# Side-chain swaps in a minibinder against an Actinomycetota ferredoxin

Ferredoxin target: MPYVIAQPCVDVKDKACVDECPVDCIYEGSRSLYINPNECVDCGACEPVCPTEAIFYEDDLPDEWAWYKDAAVSFFAEVGDFGGASAHGPIGHDPEQVAALPPQNQD

Starting binder, 85 residues: DYFNEKFVEKIIDIHLDISIKLAYKILGKSKKKLRRFIKEVTKRSIKIKETSRKLLKNGEKKKVVKILIYSFIANMRDLIVIANQ

A model of the two together, with the target as the first chain:
Amino acid sequence: MPYVIAQPCVDVKDKACVDECPVDCIYEGSRSLYINPNECVDCGACEPVCPTEAIFYEDDLPDEWAWYKDAAVSFFAEVGDFGGASAHGPIGHDPEQVAALPPQNQD
Amino acid sequence: DYFNEKFVEKIIDIHLDISIKLAYKILGKSKKKLRRFIKEVTKRSIKIKETSRKLLKNGEKKKVVKILIYSFIANMRDLIVIANQ
Repeated sequence: MPYVIAQPCVDVKDKACVDECPVDCIYEGSRSLYINPNECVDCGACEPVCPTEAIFYEDDLPDEWAWYKDAAVSFFAEVGDFGGASAHGPIGHDPEQVAALPPQNQD
Repeated sequence: DYFNEKFVEKIIDIHLDISIKLAYKILGKSKKKLRRFIKEVTKRSIKIKETSRKLLKNGEKKKVVKILIYSFIANMRDLIVIANQ
């Protein structure tokens, strides 16, 4: 079961998790980061380094944020699978559900 | 050096075998839960073999060790979660 990045990451994009992913499956969108569930090996190395505690094991995802699983699936359906995030830099895109959120950053 | 592609894949196969054997003992009363678990850990095993092969070619042995440890822990977490549902 893959890990999912949820609302505390939106408009923050700290990216500490990107450095910790041994399979390079965390991609940068416009407002958030996205874990590719097809590439994720469910290791959990990304979770403890996130300063906003935005990363959840899928079964632990709070109900109010359950849609972030579907948002990650939509991101990769819309932009494709790249086979590694580090080679591509920021992708100027977000899935509709994330793009529609009000501004989240307060700092 | 023993830490080559053959050795790493053997470790991955041992972890998979242990995980499946434990699943039969713990989930054996539920064919649906057992099938779900076996599918998940088999898929993970394939992914980590492919990734480990690439990382070893690039000299990234520390990342391979990390994958071996965390992927087995992920198998055990899945077993615990599924068993308690």

The site on the ferredoxin centred on the loop from Cys40 to Ala45. Around it, the target offered packing surfaces at Tyr3, Pro22, Pro48 and Tyr57, and acidic side chains including Glu20, Glu47, Asp59 and Asp60. All structures and outcomes here were computed, not measured, and real binding may differ.

Each candidate was made from the best design so far, called the reference, and swaps always refer to the binder. The first reference was the starting design, which could not be placed on the target with confidence.

## I67E + Y70F + R77L

Against the starting design, I67E + Y70F + R77L was computed as negative for binding. These helix 3 swaps added an acid, removed a hydroxyl and removed a positive charge. Neither design docked reliably, so no contacts could explain the drop.

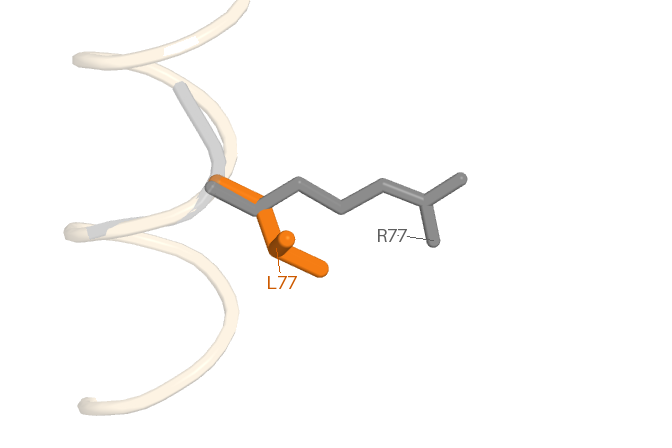
R77L, with the old binder laid onto the new pose, the old side chain gray and the new orange; target residues, blue in close-ups, were too distant to draw. In every panel, a dashed line is a polar contact in that particular model; the text goes by what most predictions agree on, which may be fewer bonds.

## I12V + K31E + S71A

I12V + K31E + S71A was predicted to enhance affinity and became the reference. A credible pose now appeared, yet the binder's Val12, Glu31 and Ala71, in helices 1, 2 and 3 respectively, made no consistent target contact. The benefit may have been indirect, perhaps through helix stability or packing.

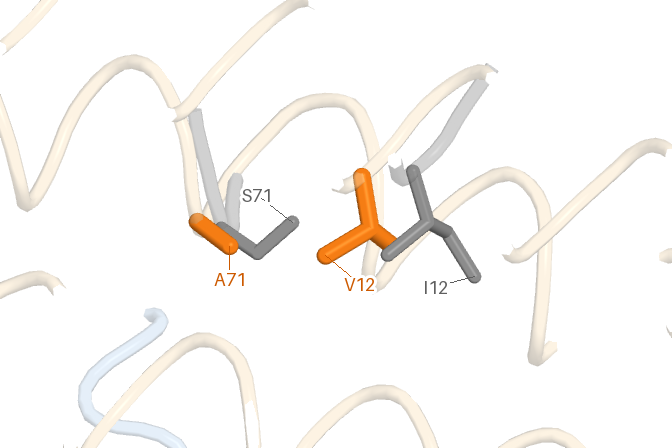
I12V and S71A, with no target residue near enough to draw.

## R36L + K63L

Swapping in R36L + K63L gave a weaker predicted binder, which was discarded. The binder's Arg36 in helix 2 had formed a salt bridge with target Asp59, while its Lys63 in helix 3 had rested against target Pro22. Leucine cannot form that bridge, which may be partly why the pose became uncertain.

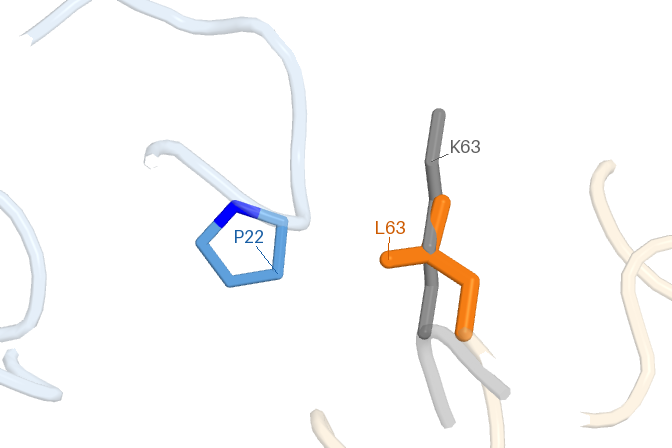
K63L beside target Pro22.

## Y70A + A74D + V81K

The computed effect of Y70A + A74D + V81K was strongly negative for binding, so the reference stayed. In binder helix 3, Tyr70 had lain against target Cys43 and Ala45, Ala74 against target Asp42, and Val81 against target Asp59. The candidate lost a ring, gained charges at nonpolar contacts and no longer docked convincingly. No single swap could be blamed.

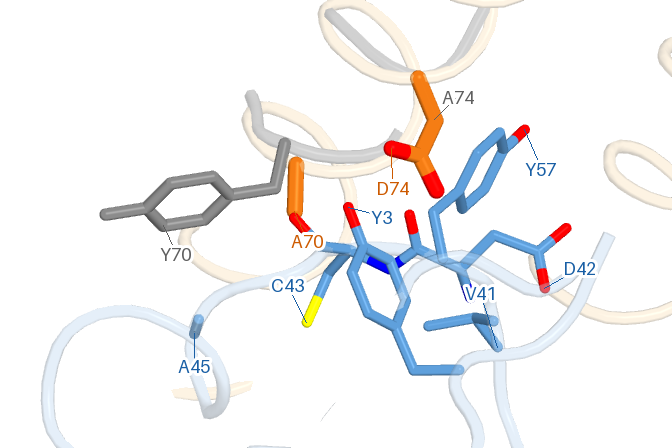
A74D and Y70A laid onto the earlier pose, near target Tyr3, Asp42, Cys43, Ala45 and Tyr57.

## E40R + R44K + Y70A

The prediction classed E40R + R44K + Y70A as affinity-enhancing, and all three swaps were carried forward. In binder helix 2, Glu40 had hydrogen-bonded to the backbone of target Met1. Arg40 instead lay against target Tyr57 and formed salt bridges with target Asp59 and Asp60, a plausible gain from matching that acidic patch.

The binder's Lys44 stayed against target Asp42 without arginine's salt bridge, and added a hydrogen bond to target Tyr3 and packing against target Tyr57. Its Ala70 still met target Cys43 and Ala45. The whole pose shifted too, with binder Arg36 switching from target Asp59 to Asp60, so the credit could not be divided.

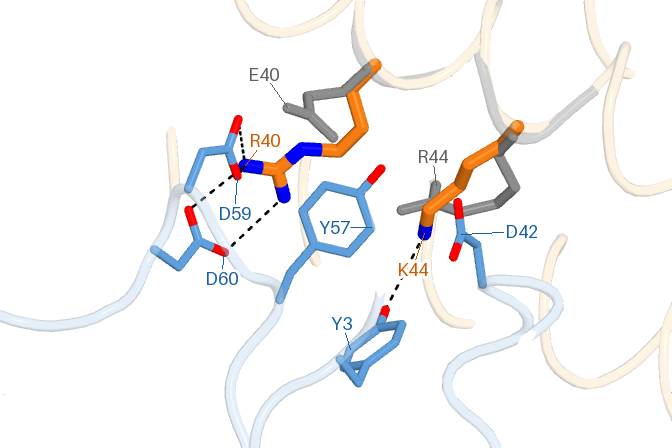
R44K and E40R, with the old binder laid onto the new pose, near target Tyr3, Asp42, Tyr57, Asp59 and Asp60.

## K43D + A74D

With K43D + A74D, the design was expected to bind more strongly and took over as the reference. Binder Ala74 had only grazed target Tyr3 and Cys43. Asp74 hydrogen-bonded to the target's Tyr3 and Tyr57 and sat against its Cys43, Gly44 and Tyr57. Tyrosine hydroxyls are good donors to a carboxylate, which could explain how an acid suited this acidic target. Binder position 43 gained only a light touch on target Met1, though its contribution was not isolated.

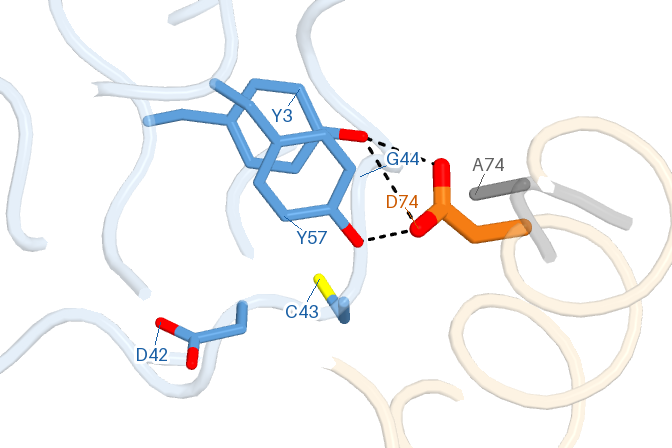
A74D among target Tyr3, Asp42, Cys43, Gly44 and Tyr57.

## D78S + V81K

Relative to the reference, D78S + V81K was modelled as positive for binding and was kept. In binder helix 3, Asp78 had sat near the like charge of target Asp60, whereas Ser78 made no lasting contact. Binder Lys81 formed a salt bridge with that same aspartate, where Val81 had by then been out of contact. Repulsion seemed to give way to attraction, although binder Arg40 lost its bridge to target Asp59.

The reference now held Y70A, A74D and V81K, the very set that had fared so badly earlier. Their effect evidently depended on the surrounding sequence.

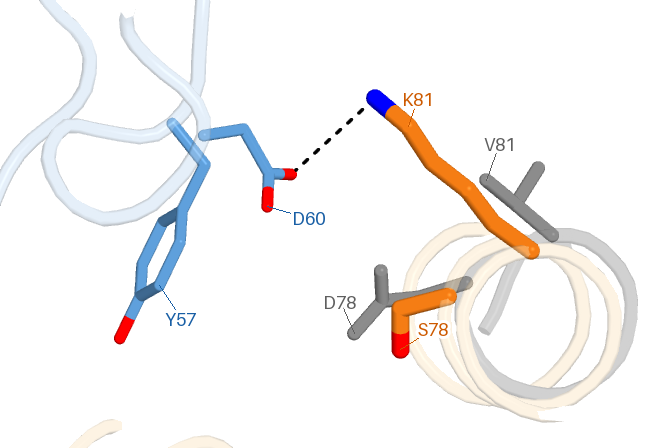
D78S and V81K near target Tyr57 and Asp60.

## D17K + A83K

D17K + A83K was predicted to be roughly affinity-neutral and was not adopted. Binder positions 17 in helix 1 and 83 in helix 3 had no persistent target contact before or after. Extra positive charge apparently did little without a partner in reach.

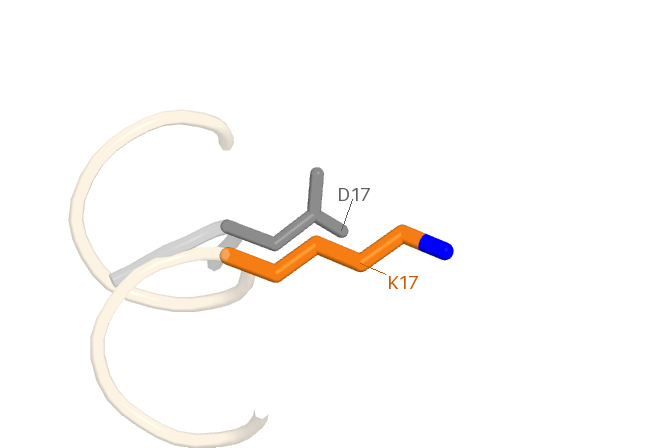
D17K, with no target residue close enough to show.

## S45A + I46K

Swapping in S45A + I46K left predicted binding about level with the reference, which stayed. These helix 2 swaps removed a hydroxyl and replaced a branched hydrocarbon with a charge, but neither position engaged the target in either design.

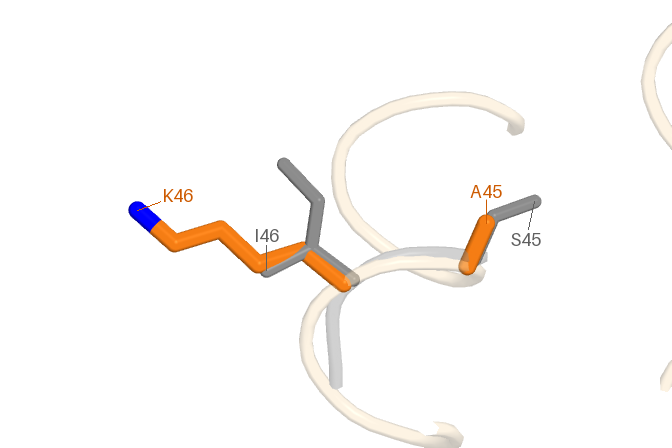
S45A and I46K, with no target residue within drawing range.

## H15Q + A70W + A83K

H15Q + A70W + A83K came out positive for computed binding and became the reference. Binder Trp70 kept alanine's contacts with target Cys43 and Ala45 and extended to target Pro48, while binder Ala71 lost its packing against target Cys43. A broad indole ring stacks well on proline, making it the likeliest contributor. Binder Gln15 in helix 1 and Lys83 stayed off the interface, but indirect effects were not excluded.

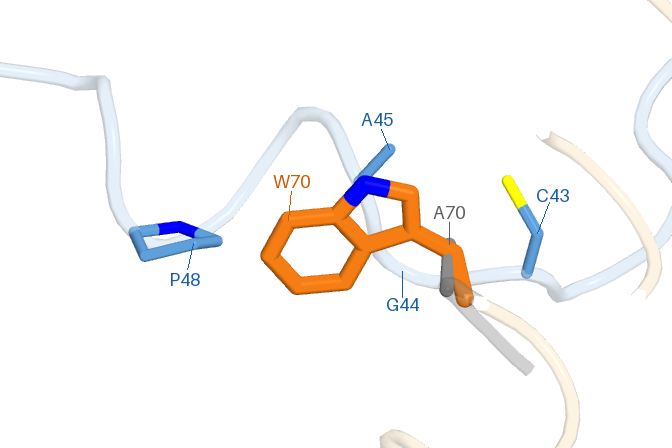
A70W beside target Cys43, Gly44, Ala45 and Pro48.

## K44N + I48V + D74V

The model classed K44N + I48V + D74V as sharply affinity-reducing, and it was dropped. Binder Lys44 had hydrogen-bonded to the backbone of target Asp42, Ile48 had brushed target Val41, and Asp74 had hydrogen-bonded to target Tyr3. No dependable pose remained. Asparagine's shorter reach and valine's lack of a polar side chain may both have mattered.

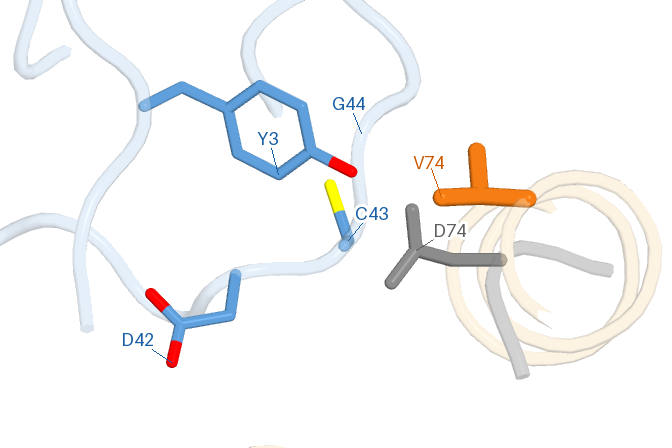
D74V near target Tyr3, Asp42, Cys43 and Gly44.

## R40E + D74V

R40E + D74V produced a much weaker predicted binder and was rejected. Binder Arg40 had paired with target Asp60, and both it and binder Asp74 had hydrogen-bonded to target Tyr3. The candidate could not be placed reliably. In the reference pose, glutamate would face a like charge, and valine could not accept the tyrosine's hydrogen bond.

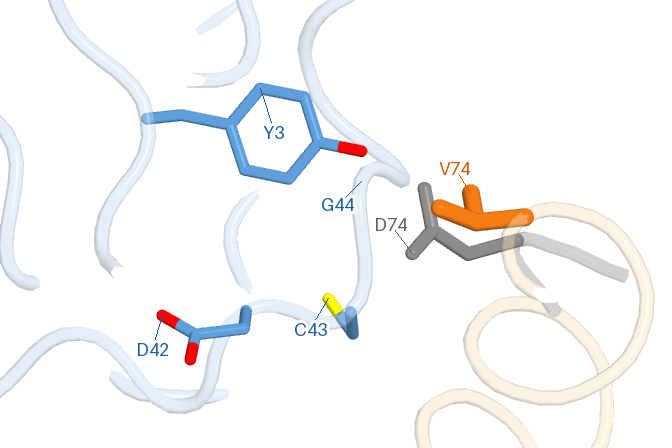
D74V with target Tyr3 and loop residues Asp42, Cys43 and Gly44.

## T51V + W70M + Q85H

Compared with the reference, T51V + W70M + Q85H was calculated to be negative for binding and was set aside. Binder Met70 kept target Cys43 and Ala45 but lost Pro48, again suggesting value in the wider ring. Binder Val51 in helix 2 met target Val41 as threonine had, while binder Ile67 lost that contact. At the binder's tail, His85 gave up glutamine's faint touch on target Asp60.

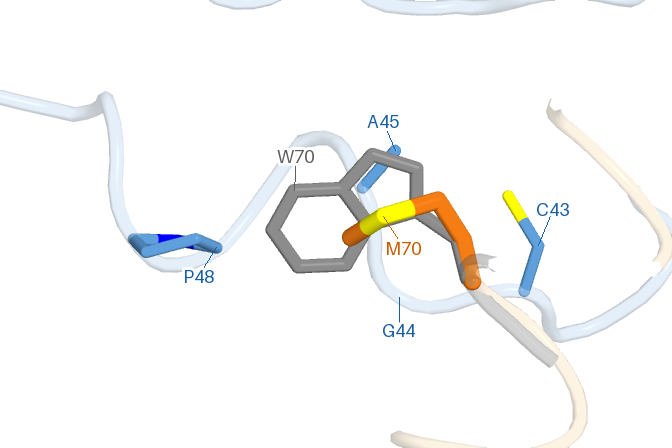
W70M beside target Cys43, Gly44, Ala45 and Pro48.

## R40M + K44H + K63S

R40M + K44H + K63S was predicted to reduce affinity greatly, leaving the reference in place. The swaps removed the binder's positive charges beside target Asp60 and Asp42, and shortened a lysine that had skimmed target Pro22. Docking became uncertain, plausibly because methionine and a mostly neutral histidine complement an acidic surface poorly.

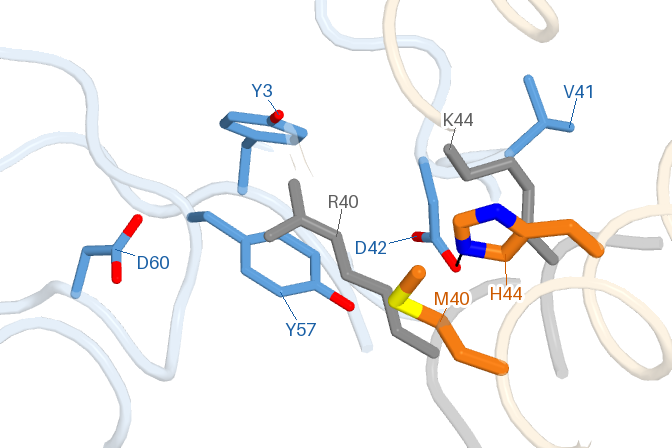
K44H and R40M near target Tyr3, Val41, Asp42, Tyr57 and Asp60.

## S30N + K44R

With S30N + K44R, the binder ended up far weaker in the prediction, and neither swap was kept. Binder loop position 30 remained out of contact. Binder Arg44 retained lysine's hydrogen bond to the backbone of target Asp42 and added packing against target Val41, but binder Arg40 lost its salt bridge to target Asp60. The bulkier arginine may have disturbed its neighbour, though the contacts hardly explained so large a drop.

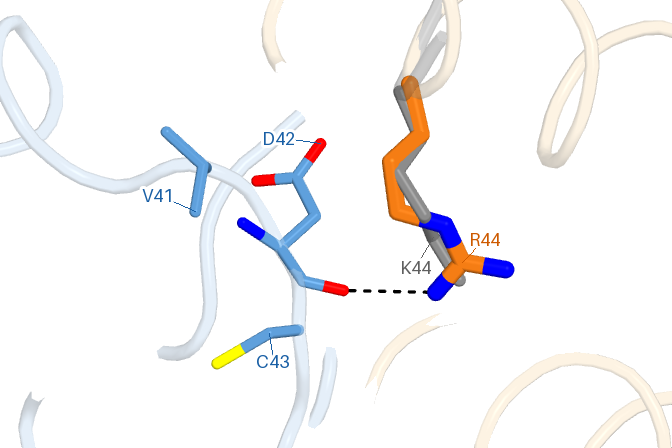
K44R beside target Val41, Asp42 and Cys43.

## R40Y + D74L

R40Y + D74L was computed as heavily negative for binding and was not retained. Binder Tyr40 hydrogen-bonded to target Asp42 and Tyr57, and binder Leu74 nestled against those residues and target Tyr3. However, both positions lost their hydrogen bonds to Tyr3. Salt bridges also vanished from binder positions 36 and 40 to target Asp60, and from binder Lys47 to target Asp42. The new contacts apparently could not replace that charged network.

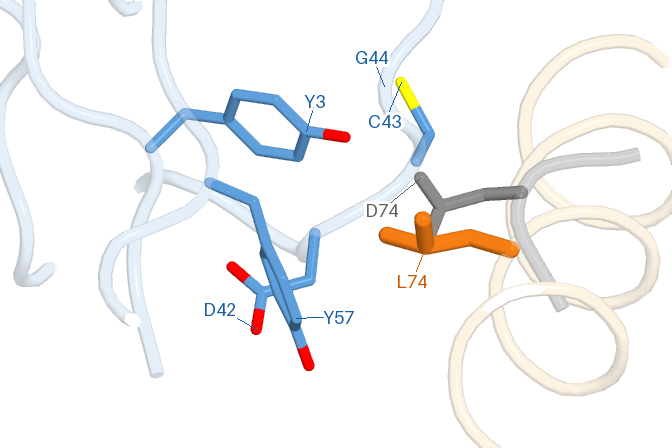
D74L among target Tyr3, Asp42, Cys43, Gly44 and Tyr57.

## K63E + I67K + W70K

The prediction marked K63E + I67K + W70K as strongly affinity-reducing, so the reference held. Binder Ile67 had covered target Pro22 and Val41, Trp70 had covered target Cys43, Ala45 and Pro48, and Lys63 had just reached target Pro22. The candidate had no trustworthy pose, perhaps because burying charges against this largely nonpolar surface costs hydration with little in return.

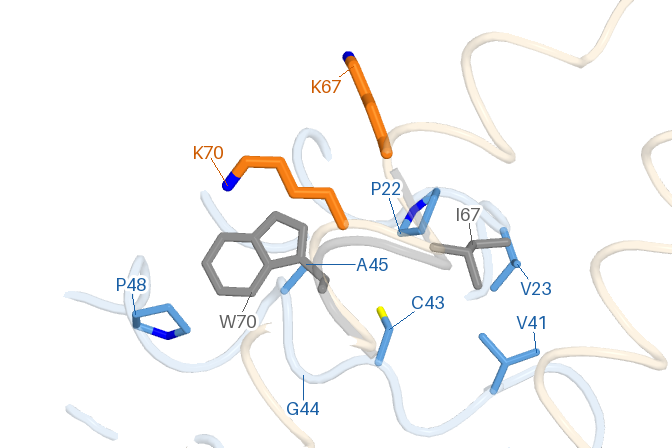
I67K and W70K laid onto the earlier pose, near target Pro22, Val41, Cys43, Ala45 and Pro48.

## R40E + I48N + W70R

Swapping in R40E + I48N + W70R made the expected binding much weaker, and the candidate was discarded. It reversed the charge facing target Asp60, made a light contact with target Val41 polar, and replaced the ring on target Pro48 with a charged chain. Any of these could have hurt, and no clear pose emerged to distinguish them.

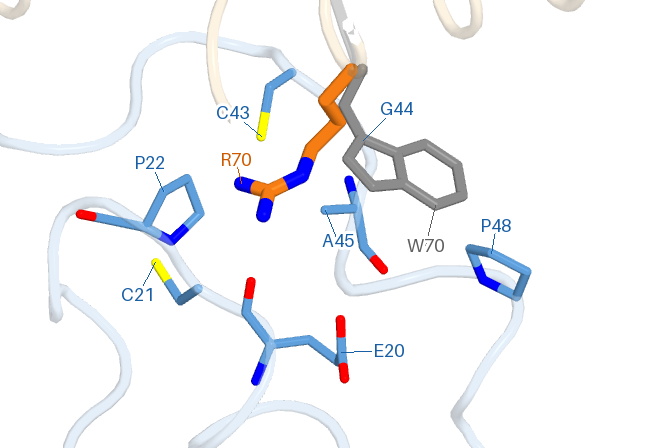
W70R laid onto the earlier pose, near target Glu20, Pro22, Cys43, Ala45 and Pro48.

## The final design and what the target wants

Best design overall: DYFNEKFVEKIVDIQLDISIKLAYKILGKSEKKLRRFIKRVTDKSIKIKETSRKLLKNGEKKKVVKILIWAFIDNMRSLIKIKNQ

It carried I12V + H15Q + K31E + E40R + K43D + R44K + Y70W + S71A + A74D + D78S + V81K + A83K. Its predicted binding was far better than the start's, with a confidently modelled interface on helices 2 and 3.

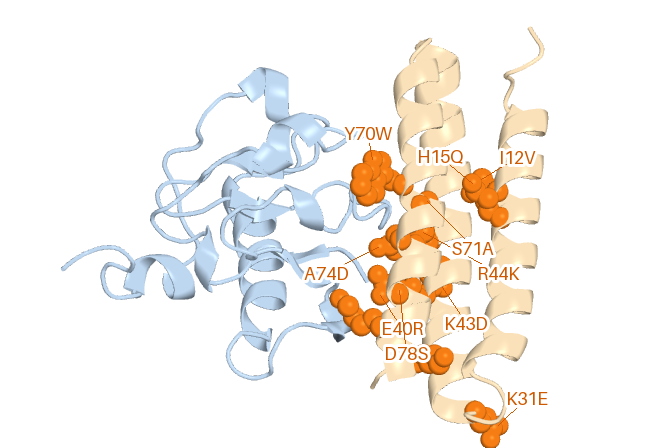
The final complex, with the target pale blue, the binder pale orange and side chains that differ from the start as orange spheres.

The predictions favored long, positive side chains within reach of the target's acids. Binder Arg36 paired with target Asp59 and Asp60, and binder Arg40 and Lys81 also reached Asp60. The binder's Lys47, Lys66 and Arg77 paired with target Asp42, Glu20 and Glu47, respectively. At binder position 44, beside target Asp42, lysine appeared preferable to arginine.

They also favored uncharged cover for the nonpolar surface, with binder Trp70 over target Cys43, Ala45 and Pro48, Ile67 on target Pro22 and Val41, and Thr51 on target Val41. In this setting, binder position 74 did best as an aspartate accepting a hydrogen bond from target Tyr3.

Since the swaps came in groups, each preference remains an inference. With that caveat, the predictions argued against removing the positive charge at binder position 36 or 40, charging 67 or 70, replacing Asp74 with valine or leucine, or leaving an acid at 78 beside target Asp60.